Researcher: The target is 5-formyltetrahydrofolate cyclo-ligase from Phaeovibrio sulfidiphilus: MDKTGLRRLLRARRRTFCADHGEAAARALVPFALERFAPQGAGAVVAGYWPIPGEVDPRPLMRALEDRGYRLALPVIRDPGSSLGFRAWTFGDILEAGPCGALEPPATAQAVVPDHVLVPLLGFDRTGGRLGQGGGYYDRTLEALAGAGGQEVRTLGLAFSCQQVEGLPMEPHDRRLEAVATECGLFDCGETFLKAGAE

The starting nanobody, numbered sequentially along its chain, is: QVQLQESGGGLVQAGGSLRLSCKASGIILSIILTTWYRQAPGKERELVALIAPGGYTDTVDSVKGRFTISRDNVQNTVYLEMNNLKPEDTAVYYCNALNAMGIVSYWGQGTQVTVSS

The two are predicted to dock like this:
Amino acid sequence: MDKTGLRRLLRARRRTFCADHGEAAARALVPFALERFAPQGAGAVVAGYWPIPGEVDPRPLMRALEDRGYRLALPVIRDPGSSLGFRAWTFGDILEAGPCGALEPPATAQAVVPDHVLVPLLGFDRTGGRLGQGGGYYDRTLEALAGAGGQEVRTLGLAFSCQQVEGLPMEPHDRRLEAVATECGLFDCGETFLKAGAE
Amino acid sequence: QVQLQESGGGLVQAGGSLRLSCKASGIILSIILTTWYRQAPGKERELVALIAPGGYTDTVDSVKGRFTISRDNVQNTVYLEMNNLKPEDTAVYYCNALNAMGIVSYWGQGTQVTVSS
Repeated sequence: MDKTGLRRLLRARRRTFCADHGEAAARALVPFALERFAPQGAGAVVAGYWPIPGEVDPRPLMRALEDRGYRLALPVIRDPGSSLGFRAWTFGDILEAGPCGALEPPATAQAVVPDHVLVPLLGFDRTGGRLGQGGGYYDRTLEALAGAGGQEVRTLGLAFSCQQVEGLPMEPHDRRLEAVATECGLFDCGETFLKAGAE
Repeated sequence: QVQLQESGGGLVQAGGSLRLSCKASGIILSIILTTWYRQAPGKERELVALIAPGGYTDTVDSVKGRFTISRDNVQNTVYLEMNNLKPEDTAVYYCNALNAMGIVSYWGQGTQVTVSS
């Protein structure tokens, strides 16, 4: 099955699961996801996202991270087809419709560079392969953040367990996720990061 | 054959307590996500509480502090202890067990809880 057919299959599967179990799964994954974060955020920035229908709702996890002292951010679309920017945001702040209709922090919010990015997806495999919607925003964004020099950004995919596949068609240069959290557990996909998160 | 049997519902006065049970056969509840939902007449079904693999529990804000979910692994049963019940808690309560792969879920037939003022 090619990527277009696989996206259609997984989008439908995600949508059906989300309608029946999405809230429970989004809450249930929080303790698994938190294993990838220090108990004290110390002002580190976590970029979440504002969920569209069918996506894992990251807000239960984002609240838990804020309680640990992490700062939150949400993506903004500068131009269609470009990489995402990020603006500081906290629960209770307003959101505005951006250029593509997605909700984002207002232009007056502080631009930030995240230390951690929560990544929505359509499919994943046990090696951290990820299938996105096809617009390429997160692929370009992770590439841009890696190219900025300094620390590599930490990634965590958020998914329902039904989005796991045995193997994704990956190109040699496709960027893999470090881990994926689901309602069934945490899939630790990368070998390049230390267990304790030390520098 | 997977079966979920809810029990423990009934009529109770406001401020009272009930304990619901969801006994499973054909599936092991300790390794899957188990949830309680409720549905009042004319309303959509809503999440009440969950217990995840490994024992993590959560409840929605409207029942936080009043409802507690737990699991007995020997009896393969999940419980919902409901205290300080209010008329707005009146609903049919359903147990749901989600297959470990997340592809198939199972529902009980439901148990009626009626809270009189």

Modeller: Nothing here is measured; all structures and outcomes are computed predictions.

Researcher: Does predicted binding rise after L33K+G102S?

Modeller: No, it falls sharply, leaving no reliable pose. Leu33 in CDR1 originally packs against target Ala24, Ala28 and Glu183, while Gly102 in CDR3 only grazes the surface. Lysine may be poorly suited to those alanines, though either substitution could be responsible.

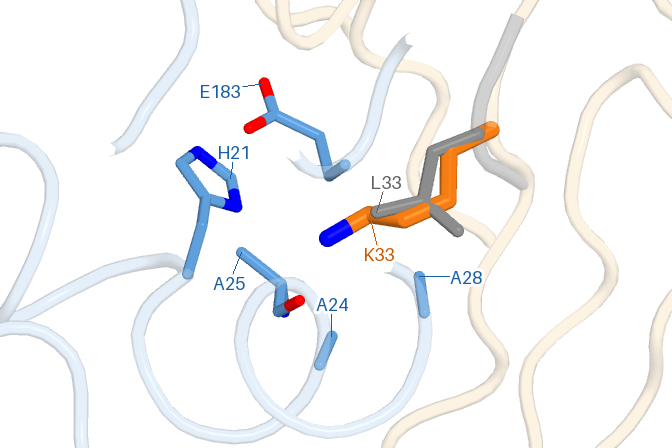
L33K on the reference pose near target Ala24, Ala28 and Glu183, with the old side chain gray, the new orange and target residues blue. Throughout, dashed lines are the polar contacts of just the one model drawn; only those that persist from model to model count as bonds in the text.

Researcher: What happens to binding if we go with T35L+D58Q?

Modeller: It is predicted to get much weaker, with no dependable placement. Neutral glutamine cannot reproduce the salt bridge between CDR2's Asp58 and target Arg27. Leucine also adds bulk where CDR1's Thr35 just brushes target Ala24.

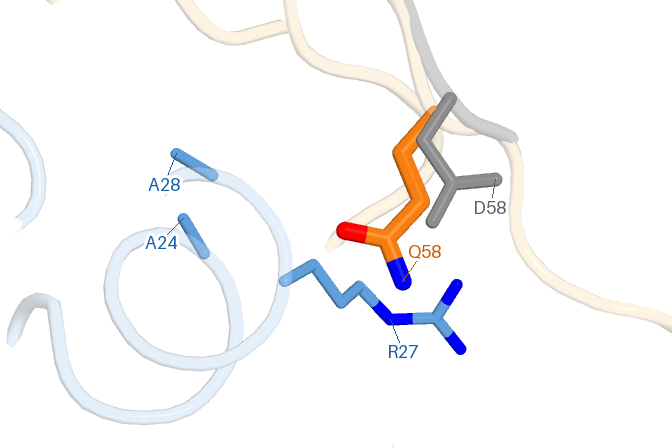
D58Q on the reference pose near target Ala24, Arg27 and Ala28.

Researcher: Give a verdict on A52G+L98S: tighter, looser or the same?

Modeller: Far looser in the prediction, and the pose is uncertain. CDR3's Leu98 rests on target Phe17 and His21, rings that a small, polar serine probably covers poorly. CDR2's Ala52 has only a glancing contact with target Ala28.

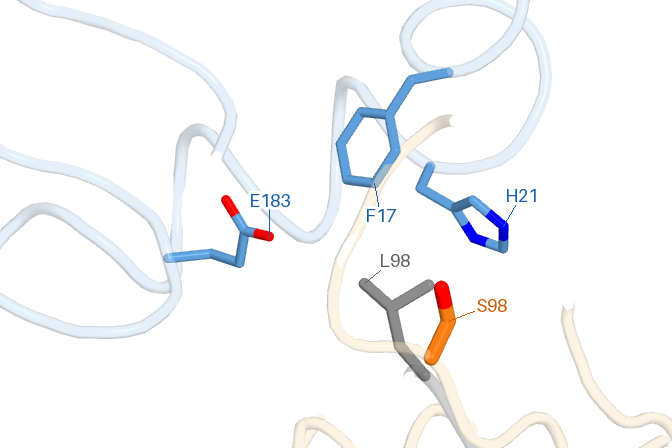
L98S on the reference pose near target Phe17 and His21.

Researcher: How does L33W+L50E affect recognition of the target?

Modeller: Predicted recognition suffers badly, and no convincing complex forms. Both leucines pack against the target helix bearing Ala24 and Ala28, with CDR2's Leu50 also reaching Arg27. Tryptophan may crowd this patch, and glutamate may bury a charge there.

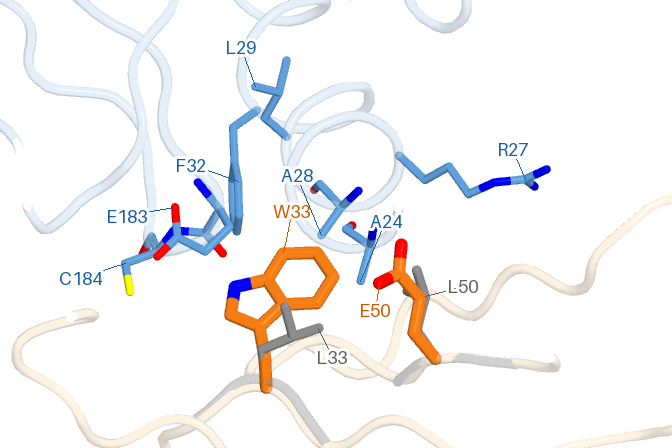
L33W+L50E on the reference pose near target Ala24, Arg27 and Ala28.

Researcher: Does I32H+Y56H favour or disfavour binding?

Modeller: It favours predicted binding and becomes the reference. In CDR2, Tyr56 packs on target Ala28 and Pro31, whereas His56 lies against Pro31 and Phe32, perhaps suiting a smaller ring. CDR1 position 32 has no lasting contact either way, so the gain plausibly comes from His56, though that isn't isolated. It comes despite framework Tyr37 losing its hydrogen bond to the backbone of target Asp20.

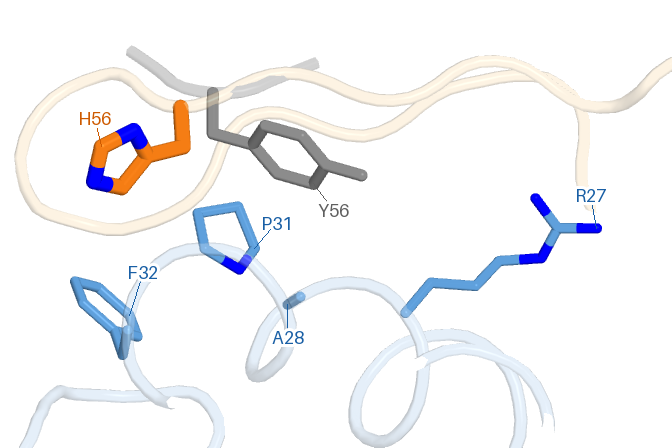
Y56H near target Ala28, Pro31 and Phe32.

Researcher: Does A100K+G102L hurt binding?

Modeller: Yes, heavily, by the prediction. In CDR3, Lys100 packs on target Cys184, which alanine only skims, and Ile103 gains packing on target Cys162. However, the reference's Gly102 hydrogen-bonds through its backbone to target Ser161, and Leu102 holds no contact. The larger side chains may distort the loop.

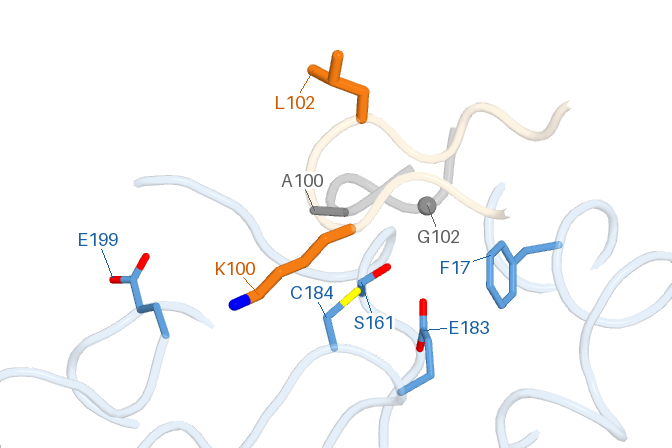
A100K+G102L near target Ser161, Glu183 and Cys184.

Researcher: Does binding rise after D58Y+T59I+N96K+L98S?

Modeller: No, it is expected to fall steeply, with no trustworthy pose. The side chains that pair with target Arg27 and cover target Phe17 and His21 are replaced together. Binder Thr59 and Asn96 contribute only marginal contacts, to target Arg27 and His21 respectively.

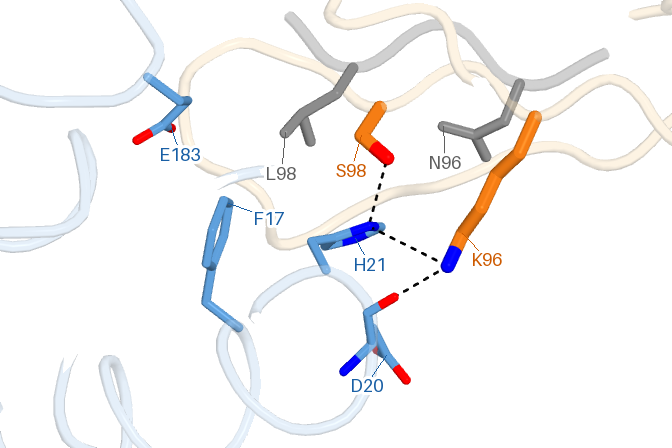
L98S and N96K near target Phe17, Asp20 and His21.

Researcher: What happens with N96Y+L98M?

Modeller: Modelled binding gets much weaker, and the placement is unreliable. Methionine keeps CDR3 position 98 hydrophobic, but tyrosine adds a large ring where Asn96 scarcely meets target His21. Crowding is one possible cause.

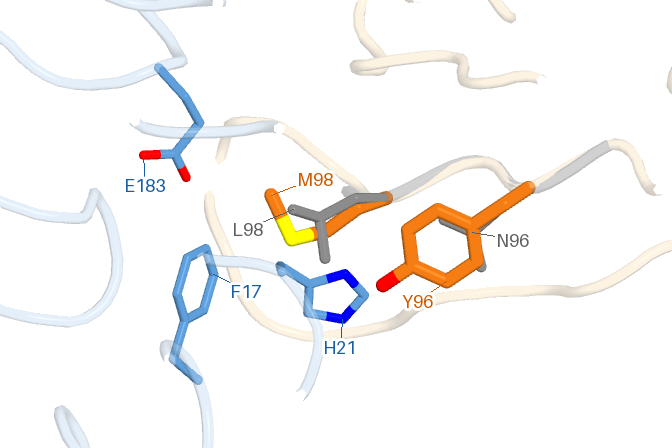
L98M+N96Y on the reference pose near target Phe17 and His21.

Researcher: Your verdict on P53F+G102D: tighter, looser or the same?

Modeller: Tighter, as computed, so this is the new reference. CDR2's Pro53 hardly reaches the target, while Phe53 packs on its Glu183 and Cys184, probably filling spare space. Binder Leu47, Ala100 and Ile103 gain packing on target Arg27, Cys184 and Phe17 respectively. Asp102 gives up the hydrogen bond to target Ser161, so losing that bond need not sink a variant.

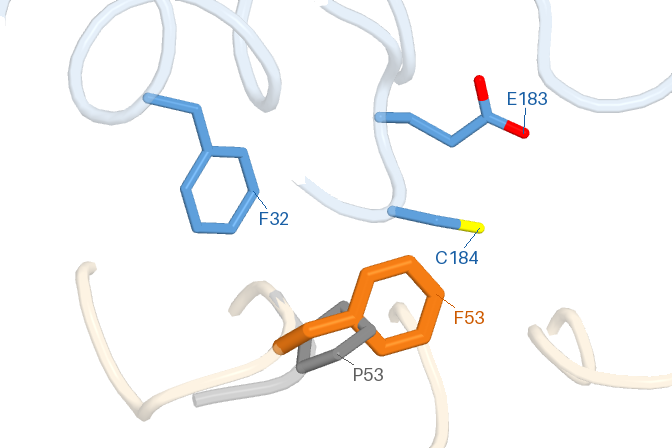
P53F near target Phe32, Glu183 and Cys184.

Researcher: Help me understand the effect of N99D+M101S+D102G+I103L on recognition.

Modeller: Predicted recognition improves, and these CDR3 substitutions carry forward. Restoring Gly102 restores the backbone bond to target Ser161. Leu103 packs on target Arg13 and Cys162, where isoleucine meets Phe17, Ser161 and Cys162. Ser101 comes into light contact, and position 99 stays uninvolved. Binder Leu47 and Leu50 lose packing on target Arg27, as does Ala100 on target Cys184. The loop may sit better overall, but no single substitution can claim the gain.

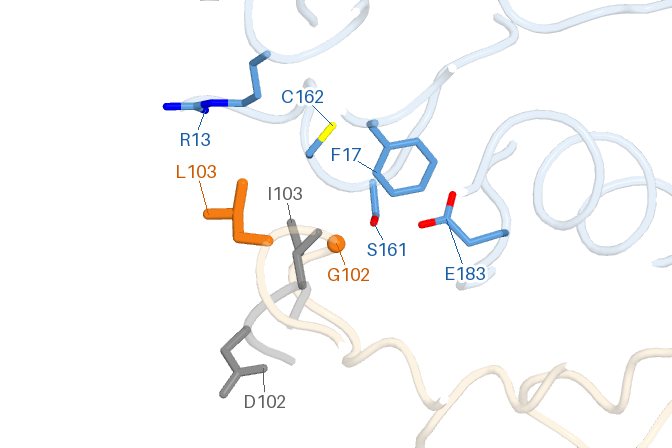
I103L and D102G near target Arg13, Phe17, Ser161 and Cys162.

Researcher: Comment on whether L33D+F53I+L98V+A100N favours binding.

Modeller: It strongly disfavours predicted binding, and no credible pose remains. Aspartate would put a negative charge beside the target's alanines and Glu183. Isoleucine and valine probably cover less surface than binder Phe53 and Leu98, while Asn100 replaces a barely engaged alanine.

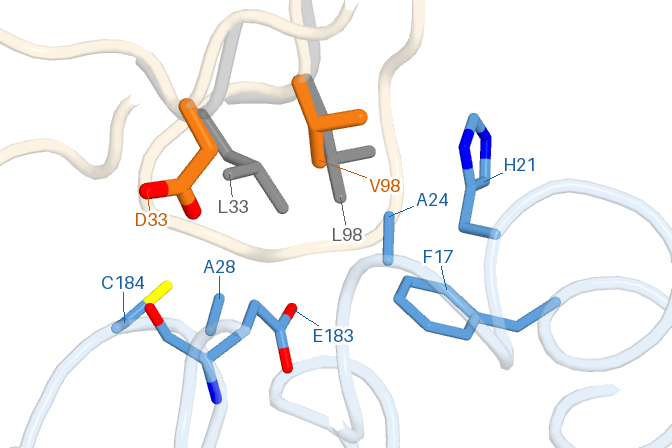
L33D and L98V on the reference pose near target Phe17, His21, Ala24, Ala28 and Glu183.

Researcher: Does L33F+F53R+L98M+S101T hurt binding?

Modeller: Yes, predicted binding weakens. Phe33 keeps leucine's partners and adds target Ala25, Met98 retains target Phe17 and His21, and Thr101 makes a backbone hydrogen bond with target Cys162. Binder Tyr37 bonds to target His21, and Leu50 regains target Arg27. Arg53 keeps target Cys184 but loses packing on Glu183. That loss may matter, but the contacts don't readily explain the decline.

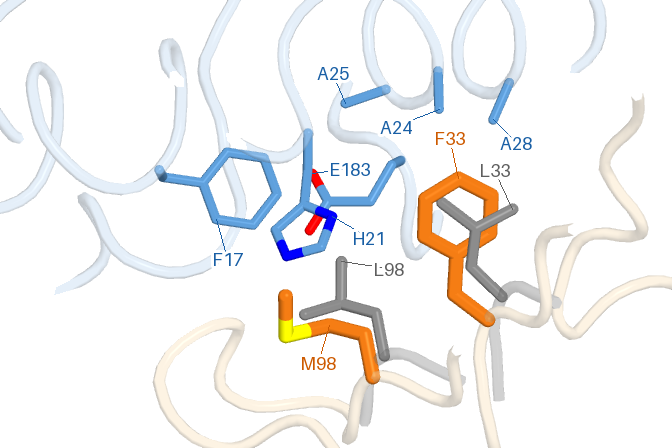
L33F and L98M near target Phe17, His21, Ala24, Ala25 and Ala28.

Researcher: Does binding rise after L33W+A100T?

Modeller: No, the prediction drops sharply and the pose is unresolved. Binder Ala100 only brushes target Ser161 and Cys184. Both variants containing Trp33 fare this way, suggesting it is too bulky against target Ala24 and Ala28, although it never appears alone.

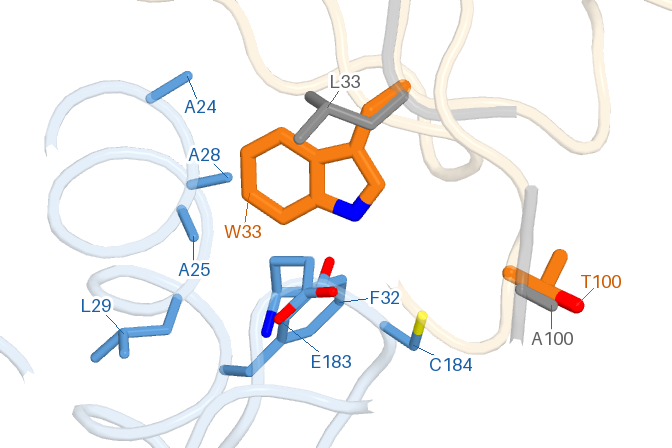
L33W+A100T on the reference pose near target Ala24, Ala28, Glu183 and Cys184.

Researcher: What happens if we go with N96H+L103H?

Modeller: Binding is expected to get weaker. His96 still just grazes target His21, and His103 keeps leucine's partners, target Arg13 and Cys162. The unchanged contacts offer no explanation, though a polar ring may suit that site less than leucine.

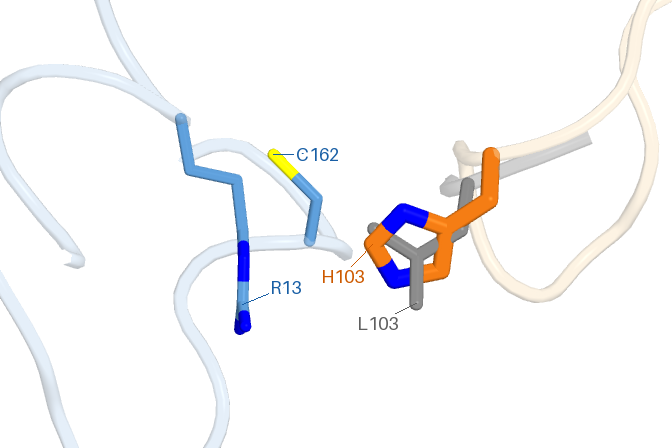
L103H near target Arg13 and Cys162.

Researcher: And H56I+N96L: tighter, looser or the same?

Modeller: Looser, according to the prediction. Ile56 still packs on target Pro31 and Phe32, but lacks the hydrogen bond that the reference's His56 makes to the backbone of target Ala28. Binder Leu33 also loses Ala28. New packing by binder Leu96, Leu50 and Trp107, on target His21, Arg27 and Asp20 respectively, apparently doesn't compensate.

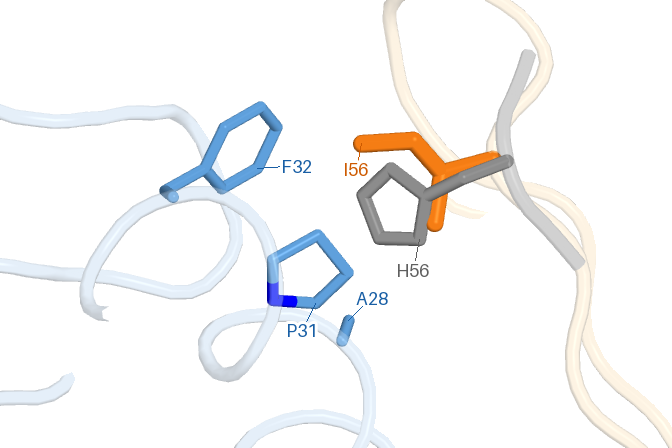
H56I near target Ala28, Pro31 and Phe32.

Researcher: Which design is best overall?

Modeller: The one carrying I32H+P53F+Y56H+N99D+M101S+I103L, predicted to bind far better than the start, with a confident interface: QVQLQESGGGLVQAGGSLRLSCKASGIILSIHLTTWYRQAPGKERELVALIAFGGHTDTVDSVKGRFTISRDNVQNTVYLEMNNLKPEDTAVYYCNALDASGLVSYWGQGTQVTVSS

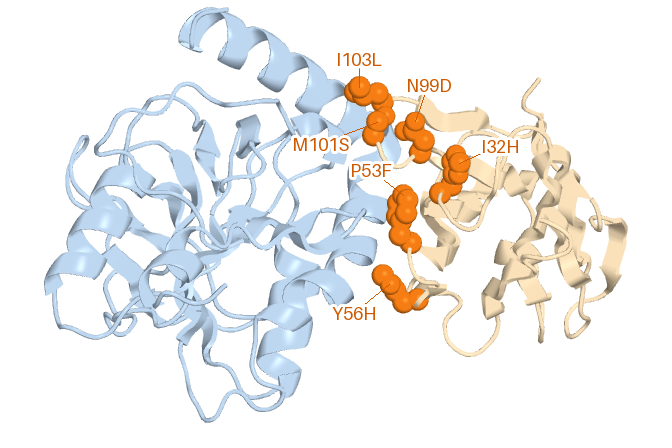
The final complex, with the target pale blue, the binder pale orange and side chains that differ from the start as orange spheres.

Researcher: What does this target want from a binder?

Modeller: The predictions favour medium-sized hydrophobic side chains along its helices: binder Leu33, Leu47 and Leu50 around target Ala24 and Ala28, Leu98 on Phe17 and His21, and Leu103 on Arg13 and Cys162. They favour rings in CDR2, with Phe53 against target Glu183 and Cys184, and His56 against Pro31 and Phe32 while bonding to Ala28's backbone. The polar links are binder Asp58 to target Arg27, Ser105 to His21, and Gly102's backbone to Ser161.

They argue against charge or tryptophan at binder position 33, smaller residues at 98, losing the acid at 58, and enlarging Asn96 or Ala100. These substitutions always come with others, so each warning is an inference, and extra contacts alone do not guarantee better predicted binding.